# Side-chain replacements in a minibinder against RecX

The target was the regulatory protein RecX from an unclassified Candidatus Omnitrophota bacterium.

Target sequence: MSLDAARDEKIKARDTIFRLLKFRLRSEQEIRTKLKTKKFSDETVNSTVQYFKQLQLIDDRQFAKSWIAARLARPLGINRIRFELKTKGIAEDLIKEQLNAIDDTYSELETVLELGKRRFAKYKNIEPMKAKRRTFEYLSRRGFKTETISKAIRQL

Starting binder sequence: MSEKMFQAQIAQLKDVGRQIKRRAGPGYAEKVRRKIREEAREHDFTPAQEKEVIDAVFADLMQ

Predicted starting complex, target first:
């Protein structure tokens, strides 16, 4: 590969990632996957990832922190958030660190109580036991812990 | 766009500008300006940001 061809490949790889970052933060794994899909050499993939890491434009800690905050606000439960971060290639110890760093004012139970009440109220025209079952299933799909959901359902 | 992202874009466009200058004969300056305009549209640079990029890239090319 000529010097000019190597310079071109590097510039193309960086352009690819700048366009990706325009839309949202990306995990390191997402960057590596995109560059491999674009058929860049392993050397270019590695050097491009290091380039963006040195510039602090990709950072798995920042990615995980931002991901958690956005998903708690939807809201989604911790079980689903953990799974999504794992799918994005975030290291397990970093996932644990960031989940443990959630603000002390966050309460999954209060979140589930509020969300469960609103969802249960939508089923006012069906038998209450069926409405509780549907509310439980809804909360479970959003990734809340089973014991938290059960506590909330008992208060309906 | 974050300030870090914008500064990284300037650094990238300096590299692009040097590549264009190496390969083009007379008229490289217009090719560089055209490329900067394309990237400004792609990344939604303000007019002030686009001017800053042009100035930085051409200062670098004159070294």
């Amino acid at each position: 590969m000529s010097l000019d061809a190597a310079r071109d490949e590097k510039i193309k790889a960086r352009d690819t990632i700048f366009r990706l970052l325009k839309f949202r933060l990306r995990s390191e794994q997402e960057i590596r996957t995109k560059l491999k899909t674009k058929k860049f050499s392993d050397e270019t993939v590695n050097s491009t990832v290091q380039y963006f890491k040195q510039l602090q434009l990709i950072d798995d800690r920042q990615f995980a922190k931002s991901w958690i905050a956005a998903r708690l606000a939807r809201p989604l439960g911790i079980n689903r958030i953990r799974f999504e971060l794992k799918t994005k290639g975030i290291a397990e110890d970093l996932i644990k660190e960031q989940l443990n760093a959630i603000d002390d004012t966050y309460s999954e139970l209060e979140t589930v109580l509020e969300l469960g009440k609103r969802r249960f109220a939508k089923y006012k025209n069906i038998e209450p036991m069926k409405a509780k079952r549907r509310t439980f299933e809804y909360l479970s799909r959003r990734g809340f812990k089973t014991e938290t959901i059960s506590k909330a359902i008992r208060q309906l | 766009m974050s300030e870090k992202m914008f500064q990284a874009q300037i650094a990238q466009l300096k590299d692009v500008g040097r590549q264009i200058k190496r390969r083009a004969g007379p008229g490289y300056a217009e090719k560089v300006r055209r490329k900067i305009r394309e990237e400004a549209r792609e990344h939604d640079f303000t007019p002030a940001q686009e001017k800053e990029v042009i100035d930085a890239v051409f200062a670098d090319l004159m070294q």

All structures and outcomes here were computed, and none was confirmed by experiment.

## The first helix near target D8

Q19R — predicted call: better than the starting design. In the binder's first helix, Q19 had made a hydrogen bond to target D8. Arginine turned this into a salt bridge and packed against target D8 and I11, while binder D15 also gained contact with I11. Pairing opposite charges plausibly helped in this setting. The mutant became the template, the best design so far and the basis for the next replacement.

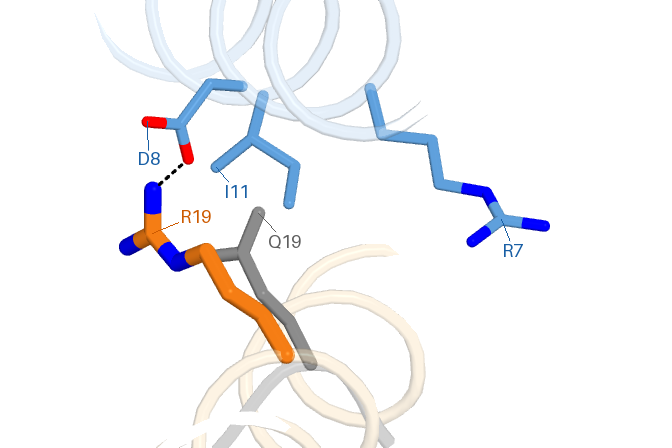
Q19R beside target R7, D8 and I11, with the old side chain in gray, the new one in orange and target residues in blue. Throughout, dashed lines are the polar contacts of just the one model drawn; the text goes by what most predictions agree on, which may be fewer bonds.

## Around target F18 and K22

The binder bearing A8V was predicted to underperform the template by a wide margin. Binder A8, also in the first helix, had rested against target F18, and with valine the binder could not be placed reliably. A branched side chain may have been too bulky so near the aromatic ring. A8 stayed.

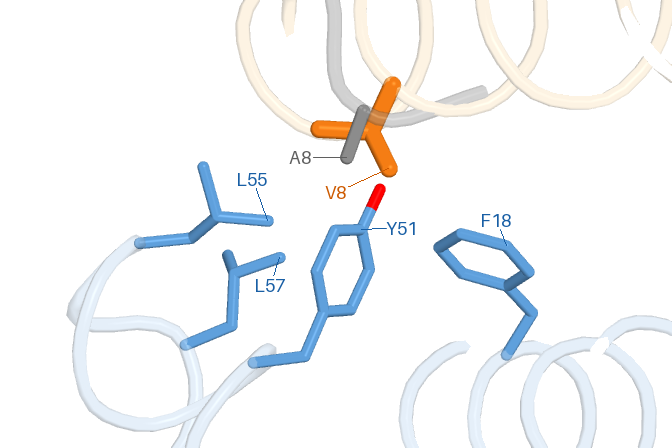
A8V with target F18, Y51, L55 and L57.

With H43D, the binder was expected to bind far less avidly than the template. H43 had packed against target F18 from the binder's second helix, and the mutant yielded no trustworthy binding arrangement. A short, charged aspartate was presumably a poor substitute for a ring beside this hydrophobic surface, and H43 was retained.

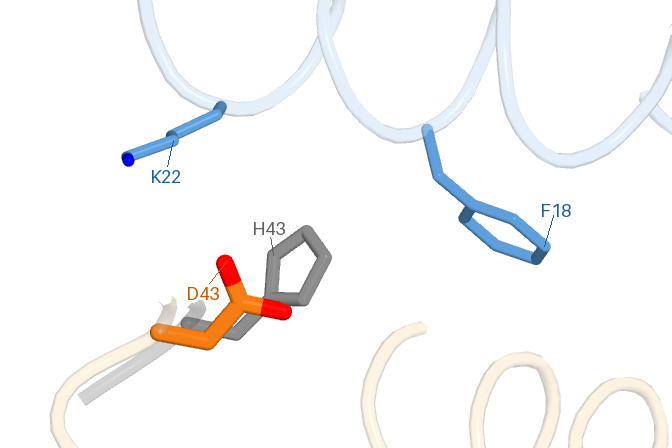
H43D laid onto the earlier design's pose, with target F18 and K22.

When E42D was assessed, its modelled binding was about as strong as the template's. Binder E42, in the second helix, had formed salt bridges with target R19 and K22. The shorter aspartate lost the K22 bridge and the packing against R19, but kept the R19 bridge and a backbone hydrogen bond to K22. Those apparently sufficed, although the template kept E42.

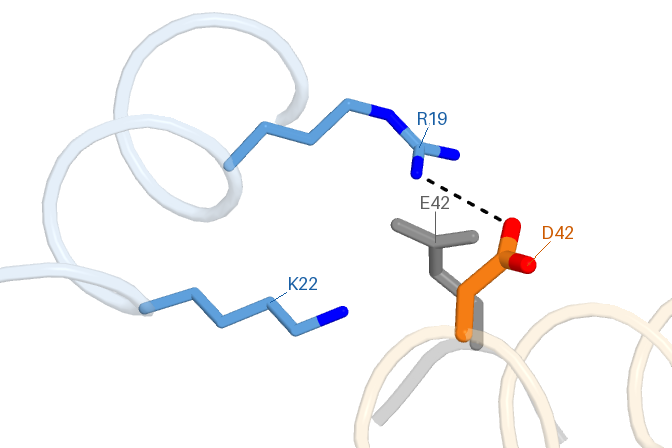
E42D with target R19 and K22.

## The first helix along target D4 to F18

R19W+R22P — predicted call: far worse. Binder R19 had paired with target D8, and binder R22 had paired with target D4 while lying against target R7. No dependable complex emerged for the mutant. Tryptophan removed a charge and added bulk, and proline tends to disrupt helices, so either or both could have been responsible. Neither was kept.

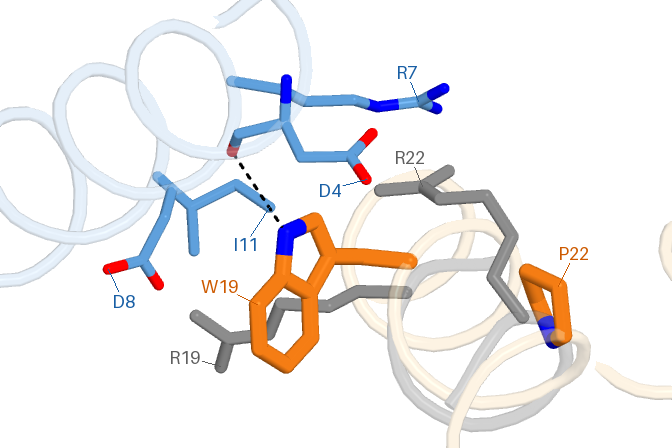
R19W+R22P with target D4, R7, D8 and I11.

The binder carrying Q12T fell short of the template in the prediction. Binder Q12 had packed against target F18 and donated a hydrogen bond to the backbone of target I11. Threonine touched target R14 and F18, and binder V16 gained contact with I11, but the hydrogen bond disappeared. Threonine was probably too short to reach a polar partner, and it was dropped.

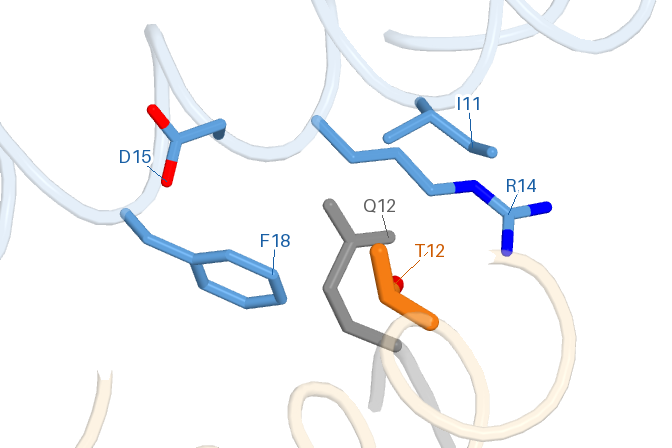
Q12T with target I11, R14, D15 and F18.

The Q12H mutant was expected to bind more avidly than the template. Histidine also gave up the backbone hydrogen bond, but formed one to target D15 and packed against target I11, R14 and F18. Elsewhere, binder K4 gained contact with target L57, binder D15 left target I11, and binder R23 lost its salt bridge to target D4. The ring seemed to combine broad packing with the polar link that threonine had lacked. Q12H entered the template.

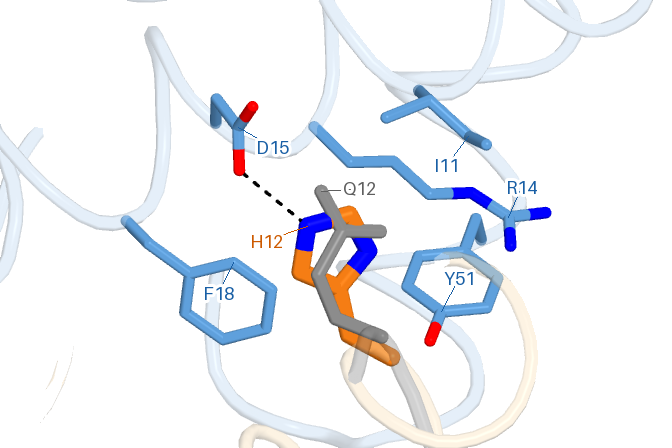
Q12H with target I11, R14, D15, F18 and Y51.

For R19Q, computed binding was stronger than the template's. Restoring the binder's original glutamine exchanged the salt bridge to target D8 for a hydrogen bond, with packing against target R7 and I11. Binder V16 gained contact with I11, and the salt bridge to target D4 passed from binder R22 to R23.

Arginine had been favored alongside binder Q12, whereas glutamine was favored alongside H12. The preference at position 19 thus appeared to depend on the rest of the helix, though the contacts did not settle why. Q19 was carried forward with H12.

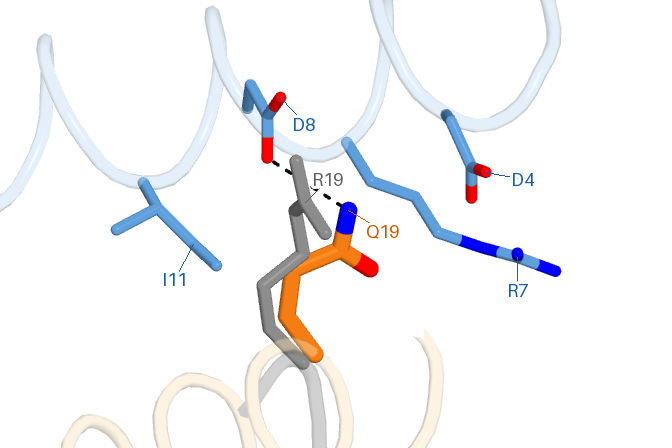
R19Q with target D4, R7, D8 and I11.

## The charged edge at target D4 and R7

R23H — predicted call: no real difference. Binder R23, late in the first helix, had formed salt bridges with target D4 and D8. Histidine instead packed against D4 and hydrogen-bonded to it, and binder Q19 gained a hydrogen bond to D4 as well. These contacts may have offset the lost charge pairs. R23 remained.

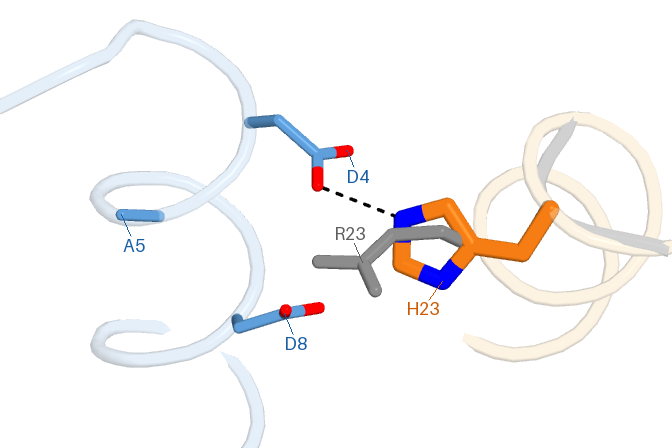
R23H with target D4, A5 and D8.

The binder bearing R22E was predicted to underperform the template. Binder R22 had lain against target R7 despite their shared positive charge, and glutamate replaced that contact with a salt bridge. However, binder Q19 lost its packing against R7, and binder R23 lost its bridge to target D4. An attractive new pair may have cost more among its neighbors than it supplied, so R22 stayed.

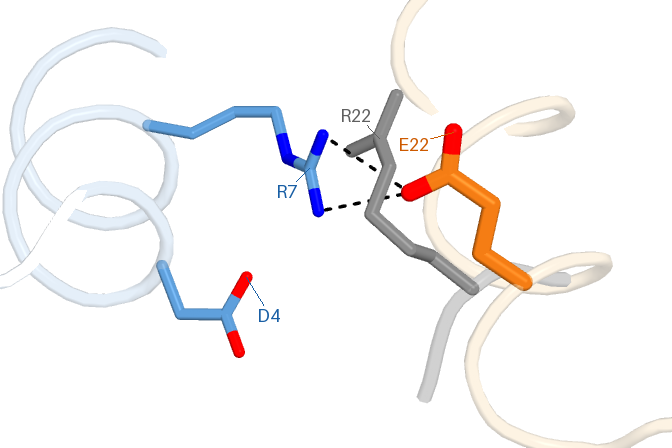
R22E with target D4 and R7.

## Both helices around target D15 and F18

With Q9H+E39Y, the binder was expected to bind more avidly than the template. Binder position 9 packed against target F18 as either glutamine or histidine. In the second helix, E39 had sat near the like-charged target D15, whereas tyrosine only grazed target D15 and F18. Binder Q19 gained a hydrogen bond to target D4, and binder D44 took over from E42 in the salt bridge to target K22.

Relief of charge repulsion and a ring beside F18 were both plausible benefits, but neither replacement was tested alone. Both entered the template.

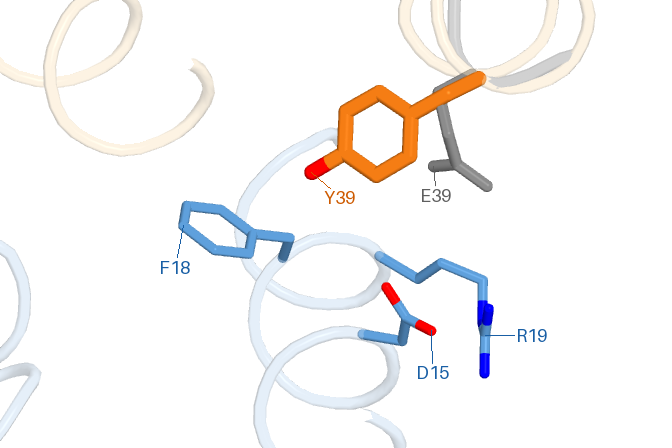
E39Y with target D15, F18 and R19.

When H12Q was assessed on this template, modelled binding was weaker. Glutamine recovered its hydrogen bond to the target I11 backbone and still packed against I11 and F18, but lost histidine's contacts with target R14 and D15. Binder D15 gained contact with I11, while binder K4 traded its backbone hydrogen bond to target Q56 and its packing on Q56 and L57 for a different hydrogen bond to Q56. Histidine had now been preferred in two backgrounds, plausibly for its broader contacts, and was retained.

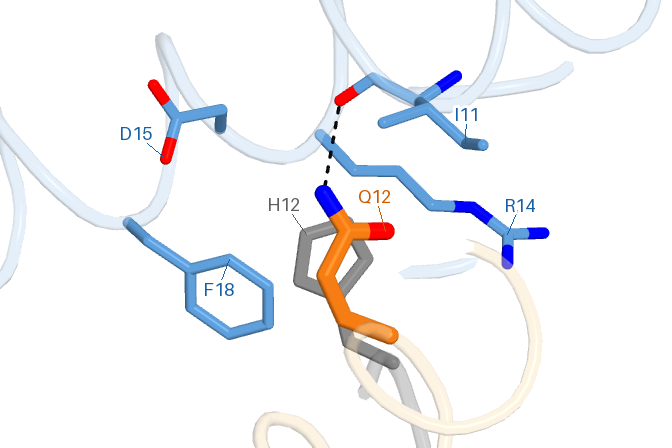
H12Q with target I11, R14, D15 and F18.

## The loop beside target K22

D44E — predicted call: essentially no difference. This binder loop position formed a salt bridge with target K22 as either aspartate or glutamate, suggesting that charge mattered more than reach. The template kept D44.

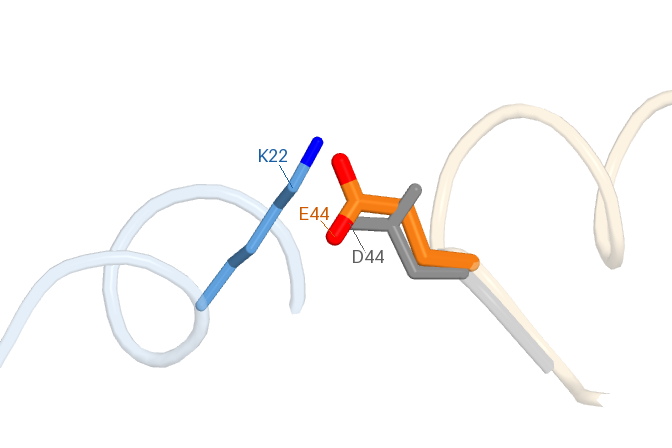
D44E with target K22.

## The first helix near target L55, Y51 and R14

The binder bearing A8V, now made from the newer template, underperformed it in the prediction. This time a complex could be modelled, with valine touching target L55 as well as the F18 that alanine had contacted. Binder R23 gained packing against target D4, and binder K35 a salt bridge to target D15, but binder K4 lost its hold on target Q56 and L57. The extra bulk may have nudged the start of the helix away from that target loop, consistent with valine's earlier, larger setback. A8 stayed.

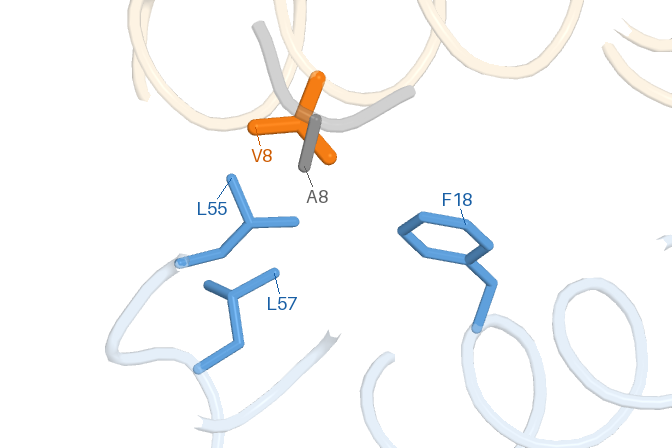
A8V with target F18, L55 and L57.

The A11G mutant was expected to bind about as avidly as the template. Both alanine and glycine at this binder position only brushed target Y51, so the methyl group appeared to add little to the interface. A11 was kept.

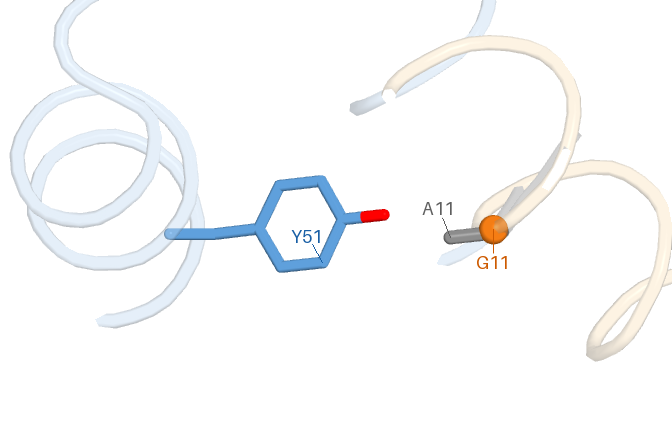
A11G with target Y51.

For D15E, computed binding was about as strong as the template's. Binder D15 had formed a salt bridge with target R14, whereas glutamate made only glancing contact with target K10, I11 and R14. The bridge was evidently dispensable in this model, but the replacement brought no gain and was not adopted.

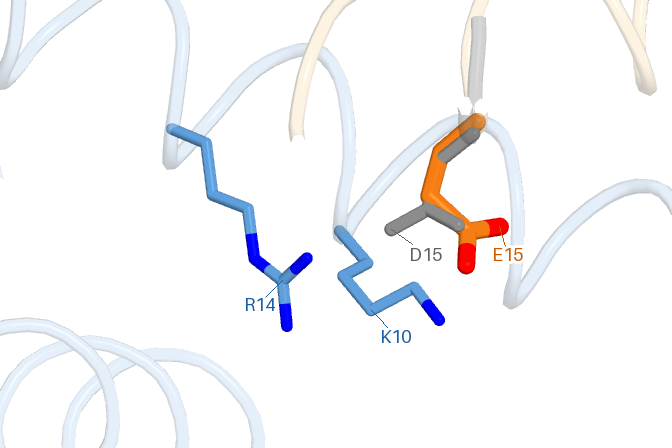
D15E with target K10 and R14.

## The whole interface

The best design was the Q9H+E39Y mutant, which differed from the start by Q9H+Q12H+E39Y. It was predicted to bind far better than the starting design, and its interface was modelled with confidence.

Final binder sequence: MSEKMFQAHIAHLKDVGRQIKRRAGPGYAEKVRRKIREYAREHDFTPAQEKEVIDAVFADLMQ

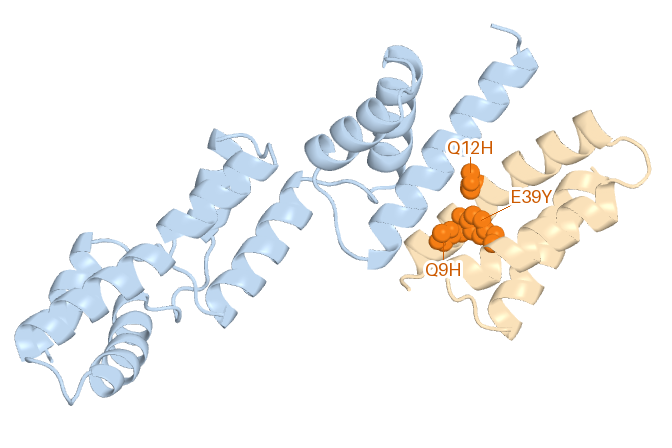
The final complex, with the target in pale blue, the binder in pale orange and the side chains that differ from the start as orange spheres.

The predictions favored a binder that surrounded target F18, here with M5, A8, H9, H12 and H43, while binder K4 and M5 reached the target loop around L57 and binder V16 covered target I11. Binder position 8 did better with a small side chain, and position 43 with histidine than with an acid. Position 12 did best with histidine, which both packed broadly and hydrogen-bonded to target D15. Binder H9 and Y39 were favored as a pair.

Along the polar edges, the predictions favored glutamine at binder position 19 once H12 was present, and arginine over glutamate at 22. Either acid served at binder positions 42 and 44, facing target R19 and K22, and positions 11, 15 and 23 tolerated the replacements tried. The binder changes to avoid were valine at 8, threonine or a return to glutamine at 12, glutamate at 22, aspartate at 43, and tryptophan at 19 combined with proline at 22.